The binder covered a mostly helical surface of a HEAT repeat domain-containing protein from Lentisphaerota. This surface ran from a hydrophobic patch edged with acidic residues, across an arginine-rich stretch, to an aromatic site bordered by loops and short strands.

Target sequence: MNSVFDKMEFCVEHSSSQDERSLDKIISCLCDQNWRVRYAAAIALGDRRDPKSVDALLKALKKENQEPLFSQPALEGGAHAGSNIPFTVIFPEGTTEHTKEAWRRRGRLIQAVCLALGGIGATSPAVLEMLHRYATDQKCDYGVRAAACKALGQLASPESLPILQKAVGDEEWCTSCEAKKALKKISE

Starting minibinder, 63 residues: SREELIERLREIVGRGNSSVLSRLAQAVINDYDGTYDPPPPSRRKFTPEERAEMMRLLARLIA

Here is the predicted structure of the unmutated complex.
Amino acid sequence: MNSVFDKMEFCVEHSSSQDERSLDKIISCLCDQNWRVRYAAAIALGDRRDPKSVDALLKALKKENQEPLFSQPALEGGAHAGSNIPFTVIFPEGTTEHTKEAWRRRGRLIQAVCLALGGIGATSPAVLEMLHRYATDQKCDYGVRAAACKALGQLASPESLPILQKAVGDEEWCTSCEAKKALKKISE
Amino acid sequence: SREELIERLREIVGRGNSSVLSRLAQAVINDYDGTYDPPPPSRRKFTPEERAEMMRLLARLIA
């Protein structure tokens, strides 16, 4: 498995396979230097829904939690109820293009990993602690907070009720909307 | 050109859905555009021909 594309293709083609060898290869792609490979791996692992992936996904979140992303303010961007209209994030003045790219790429990956954990049904204390922190930490971007809330709704753990109730008050509509959906799902 | 490849990929992504391939293709598009949005909901499954073309476009864009 040599090229970036070959690794991405492997993740795509084996996202519904059930064998352990292909799973281990997708897990190894979570550590790739190329963001596209890491992203493809995260979403493929979510589709595989194999609990063996949980520790690797948590490790990927811890690696991505380095300070620059958490120190960036959440910027105006529009996630809307049921909307598929794209929006542009407005960064602080002086933000370099490199920093903007890194922010979007990291945020995109963290969202994918959160959703993968939710899809797998990973309710371990370590998973819940990480998602609870993402759901309410205002230093996390709005997309990450929303994805964490969605994942918590998928996990449907009663331990998340106080966290989701707090997230309903989030200033960003996309996060408060996902928190409301998650609360409804847990109370069913 | 890369712009032409991106436009072709946009056309195909808009036709349907594969959970992994569609999300990956949309992430490549969003990265090119400098946007930060979730992939749109799918409407139908991609045909084998559409999947093959998406993979070819991704290969060229990433190479």
């Amino acid at each position: 498995m040599n090229s970036v594309f070959d690794k991405m293709e492997f993740c795509v083609e084996h996202s519904s396979s059930q064998d352990e060898r292909s799973l281990d290869k997708i897990i190894s792609c979570l550590c790739d230097q190329n963001w596209r490979v890491r992203y493809a791996a995260a979403i493929a692992l979510g589709d595989r829904r194999d609990p063996k992936s949980v520790d690797a996904l948590l490790k990927a979140l811890k690696k991505e939690n380095q300070e620059p992303l958490f120190s960036q303010p959440a910027l105006e961007g529009g996630a809307h109820a049921g909307s598929n209209i794209p929006f542009t994030v407005i960064f602080p003045e002086g933000t370099t293009e490199h920093t903007k790219e890194a922010w979007r790429r990291r945020g995109r990956l963290i969202q994918a990993v959160c959703l993968a954990l939710g899809g797998i049904g990973a309710t371990s204390p370590a998973v819940l602690e990480m998602l609870h922190r993402y759901a309410t930490d205002q230093k996390c971007d709005y997309g990450v907070r929303a994805a964490a809330c969605k994942a918590l709704g998928q996990l449907a753990s009663p331990e998340s009720l106080p966290i989701l109730q707090k997230a309903v008050g989030d200033e960003e509509w996309c996060t408060s909307c996902e928190a409301k959906k998650a609360l409804k799902k847990i109370s069913e | 050109s890369r712009e032409e490849l991106i436009e072709r990929l946009r056309e195909i992504v808009g036709r349907g859905n594969s959970s992994v391939l569609s999300r990956l293709a949309q992430a490549v598009i969003n990265d090119y555009d400098g946007t930060y949005d979730p992939p749109p909901p799918s409407r139908r499954k991609f045909t084998p021909e559409e999947r093959a073309e998406m993979m070819r476009l991704l290969a060229r864009l990433i190479a």

All structures and effects on binding described here were computed rather than measured.

## Design 1

In the starting binder, the first baseline, valine 20 was changed to arginine and alanine 59 to tryptophan. Val20 had nestled among target Val12, Ile43 and Ala44, while Ala59 lay against target Phe5. By the model's reckoning, the variant was a weaker binder than the baseline. It could not be placed reliably on the target, so the cause was uncertain, but a long, charged arginine probably suited the hydrophobic patch poorly.

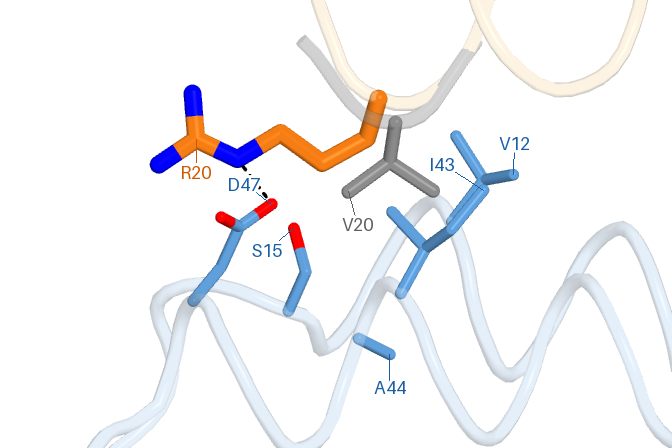
Valine 20 to arginine, with the old side chain in gray, the new one in orange, and target Val12, Ser15, Ile43, Ala44 and Asp47 in blue. Here and below, any dashes link polar atoms that lie close in one sampled model; the text follows the consensus of the predictions, so the two can differ.

## Design 2

The replacements were leucine 21 to tryptophan and aspartate 31 to serine. Leu21 had grazed target Val12, and Asp31 had formed salt bridges with target Arg36 and Arg105. With both introduced, the predicted complex was far weaker. No dependable structure emerged. Either the lost charge pairing or the bulk of tryptophan could have been responsible.

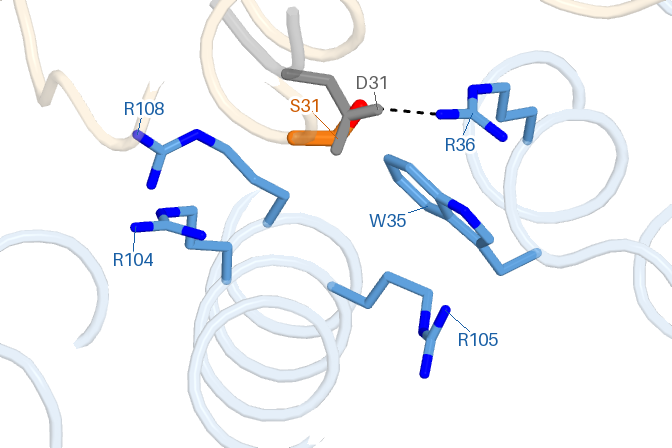
Aspartate 31 to serine, with target Trp35, Arg36 and Arg105.

## Design 3

This design combined aspartate 31 to glutamine, glycine 34 to tryptophan and tyrosine 36 to isoleucine. Asp31 had paired with target arginines, and Gly34 had brushed target Arg104. Tyr36 had packed against target Trp103 and Tyr142 while hydrogen bonding to Gln111 and Asp141. The variant was predicted to be a weaker binder than the baseline. Its binding mode was unresolved, although isoleucine could supply neither tyrosine's ring nor its hydroxyl, and replacing glycine may have strained the binder's loop.

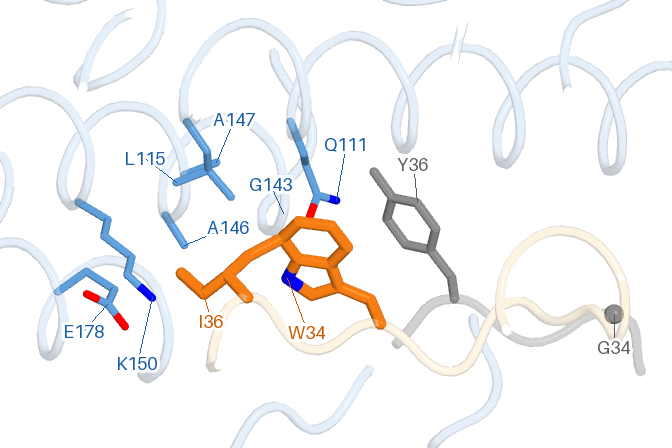
Tyrosine 36 to isoleucine and glycine 34 to tryptophan, overlaid on the baseline pose, with target Gln111, Leu115 and Gly143.

## Design 4

Tyrosine 36 to histidine, in the aromatic site, accompanied leucine 58 to histidine, at the edge of target Phe5. The variant's computed affinity came out behind the baseline's. His36 still touched target Trp103, Arg104 and Tyr142 but lacked tyrosine's hydrogen bonds, probably because it was shorter. His58 met target Met8, and binder Arg2 came near target Arg36, possibly adding repulsion.

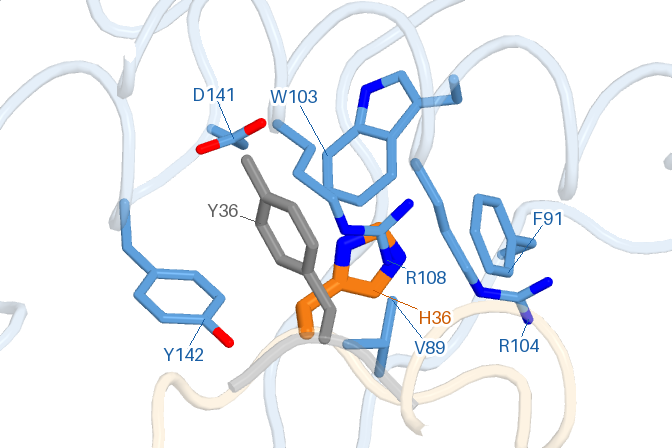
Tyrosine 36 to histidine, with target Trp103, Arg104, Asp141 and Tyr142.

## Design 5

Leucine 21, at the fringe of target Val12, was changed to methionine, and leucine 24, resting on target Met8 and Ala40, to histidine. Modeling suggested that the binder lost much of its affinity. No trustworthy complex was obtained, but the cost of burying polar histidine against hydrophobic residues was a plausible cause.

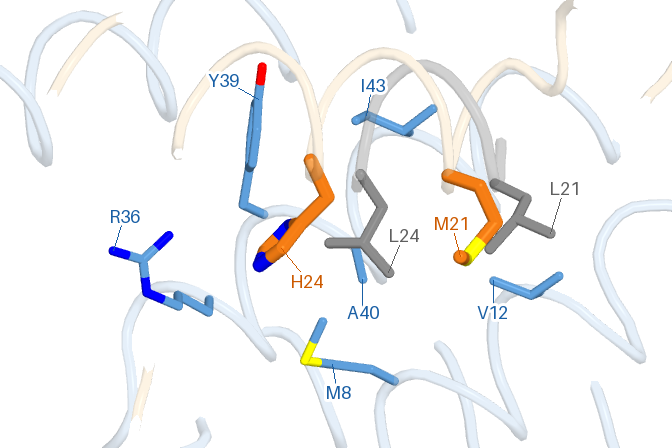
Leucine 24 to histidine and leucine 21 to methionine, with target Met8, Val12 and Ala40.

## Design 6

The replacements were serine 18 to asparagine and asparagine 30 to aspartate. Ser18 had made no lasting contact, and Asn30 had only just reached target Arg108. By the model's reckoning, the variant was a stronger binder, and it became the baseline. The contacts were unchanged and did not explain the gain, though a negative charge near the target's arginines may have helped.

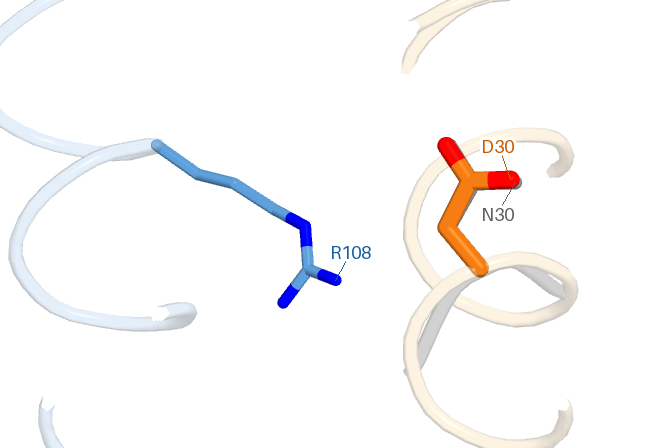
Asparagine 30 to aspartate, with target Arg108.

## Design 7

This design combined alanine 27 to valine, aspartate 37 to alanine and arginine 51 to lysine. On the target, Ala27 had touched Trp35 and Tyr39, Asp37 had contacted Pro86 and the Phe87 backbone, and Arg51 had paired with Glu13. With these replacements, the predicted complex was tighter, and all were kept.

Val27 additionally reached target Arg108, perhaps filling the space better. Ala37 stayed on target Pro86 without aspartate's hydrogen bond, and Lys51 preserved the salt bridge. In the binder's loop, Gly34 gained a backbone hydrogen bond with target Val89, while Thr35 traded its bond to target Arg108 for packing against Phe87. No single replacement could be credited.

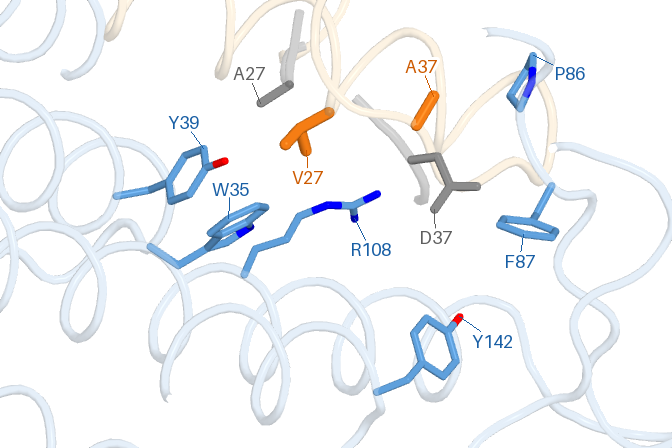
Alanine 27 to valine and aspartate 37 to alanine, with target Trp35, Tyr39, Pro86 and Arg108.

## Design 8

Valine 20, in the hydrophobic patch, was changed to isoleucine, and threonine 35, against target Pro86 and Phe87, to alanine. The variant was predicted to be a weaker binder than the baseline. Ile20 added contact with target Cys11, but Ala35 lost threonine's packing. The bond from binder Gly34 to target Val89 also disappeared, as did a salt bridge from binder Asp31 to target Arg104. A loosened loop may have outweighed any benefit from isoleucine.

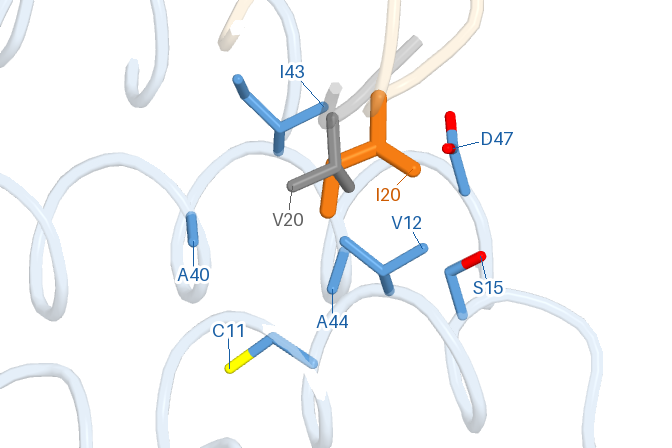
Valine 20 to isoleucine, with target Cys11, Val12, Ala40, Ile43 and Ala44.

## Design 9

Aspartate 31 to glutamine was paired with alanine 59 to arginine. Asp31 by now formed salt bridges with target Arg104 and Arg108, and Ala59 still touched target Phe5. The computed affinity came out ahead, making this the new baseline. Gln31 hydrogen bonded to target Arg36 and Glu101, Arg59 lay against target Phe5, and binder Thr35 gained a backbone hydrogen bond to target Arg104. An amide, which both donates and accepts hydrogen bonds, may have suited these mixed charges. The result also suggested that glutamine was not the main problem in design 3.

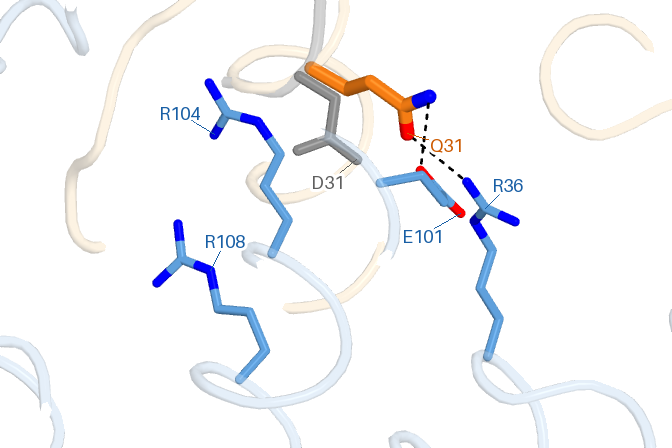
Aspartate 31 to glutamine, with target Arg36, Glu101, Arg104 and Arg108.

## Design 10

The replacements were leucine 21 to asparagine, alanine 37 to glutamate and arginine 59 to glutamate. The old residues had rested on target Val12, Pro86 and Phe5, respectively. Modeling suggested a large loss of affinity. The binder's position was uncertain, but asparagine may have sacrificed hydrophobic contact, and Glu59 may have been repelled by target Glu9.

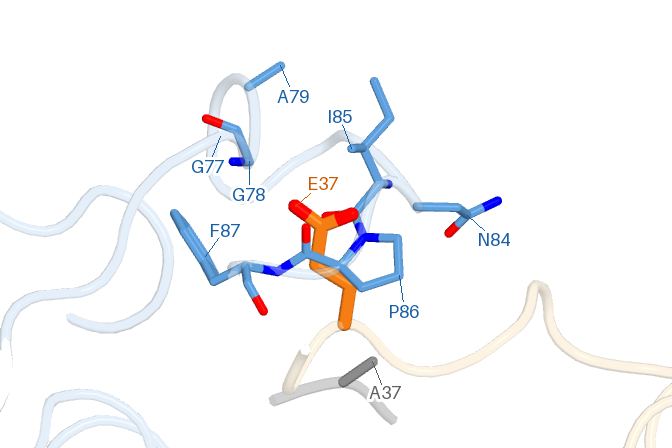
Alanine 37 to glutamate, overlaid on the baseline pose, with target Asn84, Pro86 and Phe87.

## Design 11

Aspartate 30 was changed to valine and isoleucine 62 to aspartate. Asp30 had made a salt bridge with target Arg108 and a backbone hydrogen bond to Arg104, while Ile62 lay against target Met8 and Arg36. By the model's reckoning, the variant bound more weakly than the baseline. Val30 lost both polar interactions, and the binder's loop shed contacts. Asp62 touched target Phe5 and paired with Arg36, but this apparently did not offset those losses or its departure from target Met8.

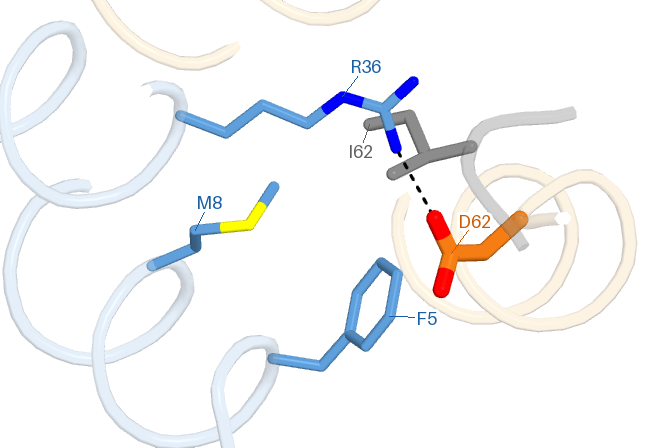
Isoleucine 62 to aspartate, with target Phe5, Met8 and Arg36.

## Design 12

This design combined leucine 24 to histidine, tyrosine 36 to aspartate and lysine 51 to proline. Leu24 had covered target Met8 and Ala40, Tyr36 had filled the aromatic site, and Lys51 had only skimmed target Glu13. With these introduced, the predicted complex was far weaker. No reliable arrangement was found. Lost hydrophobic packing, a missing aromatic ring and a proline within a helix could each have contributed.

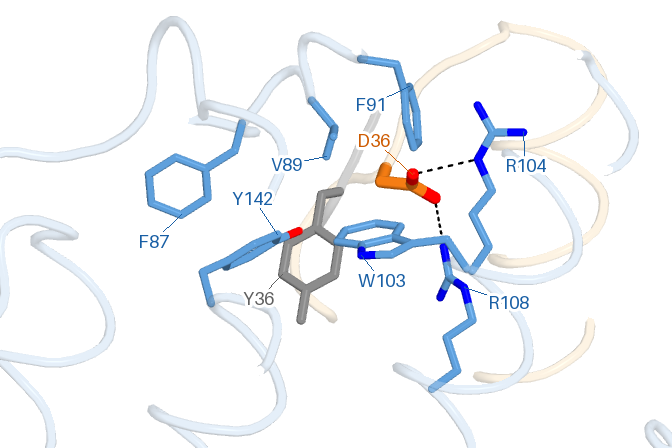
Tyrosine 36 to aspartate, with target Phe87, Trp103, Arg108 and Tyr142.

## Design 13

Valine 27, against target Trp35, Tyr39 and Arg108, was changed to phenylalanine, and aspartate 30, bonded to target Arg104 and Arg108, to asparagine. The variant was predicted to be about as effective a binder as the baseline, which was retained. Phe27 left target Tyr39 and lay against Trp35, Arg104, Arg105 and Arg108, while Asn30 lost aspartate's bonds. The ring's packing and a new salt bridge from binder Arg59 to target Glu9 may have balanced that loss.

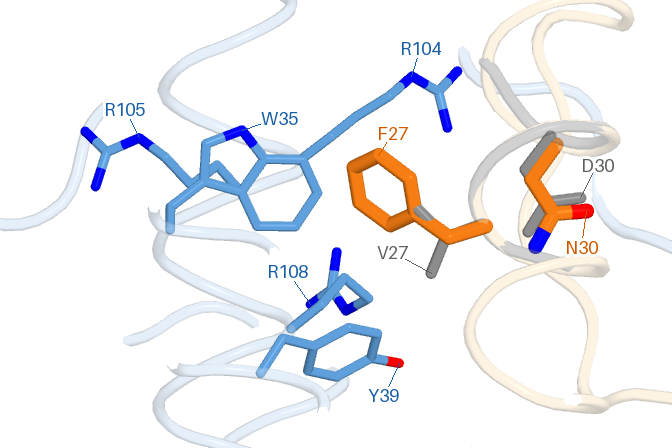
Valine 27 to phenylalanine and aspartate 30 to asparagine, with target Trp35, Tyr39, Arg104 and Arg108.

## Design 14

The replacements were asparagine 18 to lysine and serine 19 to proline. Asn18 had grazed target Val12, and Ser19 had hydrogen bonded to target Asp47. The computed affinity came out behind the baseline's. Lys18 bonded to target Ser15 and the Val12 backbone, but Pro19, lacking a hydroxyl, merely rested on target Asp47. Binder Leu21 also lost its packing against target Val12, and these losses probably outweighed the new bonds.

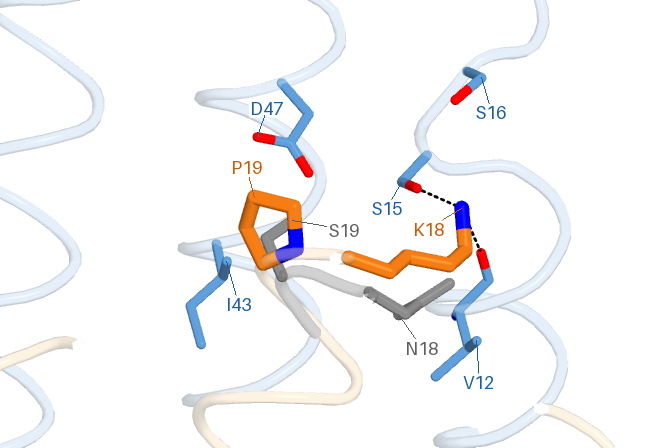
Asparagine 18 to lysine and serine 19 to proline, with target Val12, Ser15 and Asp47.

## Design 15

This design combined alanine 37 to aspartate, lysine 51 to glutamate and arginine 59 to asparagine. On the target, Ala37 had touched Pro86, Lys51 had brushed Glu13, and Arg59 had lain against Phe5. Modeling suggested that the binder lost a great deal of affinity. It shifted on the target, the new residues made little or no contact, and its loop lost backbone hydrogen bonds to target Phe87, Val89 and Arg104. A more negative surface facing target Glu9 and Glu13 may have contributed to the shift.

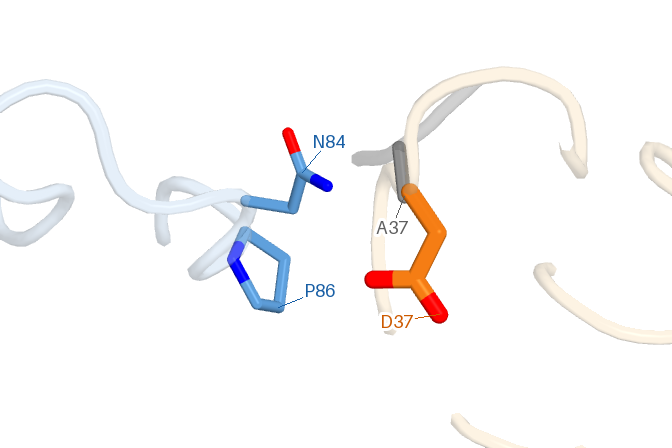
Alanine 37 to aspartate, with target Asn84 and Pro86.

## Final design

Design 9 was the best overall and was predicted to bind far better than the starting binder. It carried the new residues Asn18, Val27, Asp30, Gln31, Ala37, Lys51 and Arg59.

Final sequence: SREELIERLREIVGRGNNSVLSRLAQVVIDQYDGTYAPPPPSRRKFTPEEKAEMMRLLRRLIA

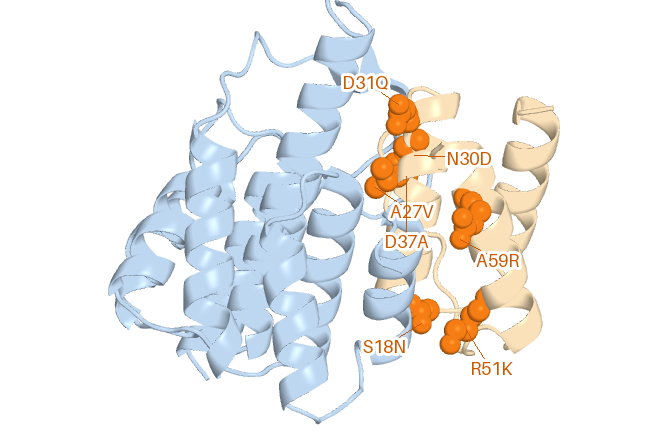
The final complex, with the target in pale blue, the binder in pale orange, and side chains that differ from the start as orange spheres.

Because replacements always came in groups, preferences at single positions remained inferences. The predictions favored aliphatic binder residues over the hydrophobic patch (Val20, Leu21, Leu24 and Ile62), with Ser19 bonding to target Asp47 at its edge. Along the arginine-rich stretch, they favored a hydrophobic residue at binder position 27, aspartate at 30 and glutamine at 31. The aromatic site appeared to need both the ring and the hydroxyl of binder Tyr36, with Gly34, Thr35 and a small residue at 37 holding the loop against the target. Basic residues at binder positions 51 and 59 suited the acidic rim. The predictions argued against polar or charged replacements in the hydrophobic patch, acidic residues facing target Glu9 and Glu13, prolines in the binder's helices, and changes that cost its loop backbone hydrogen bonds.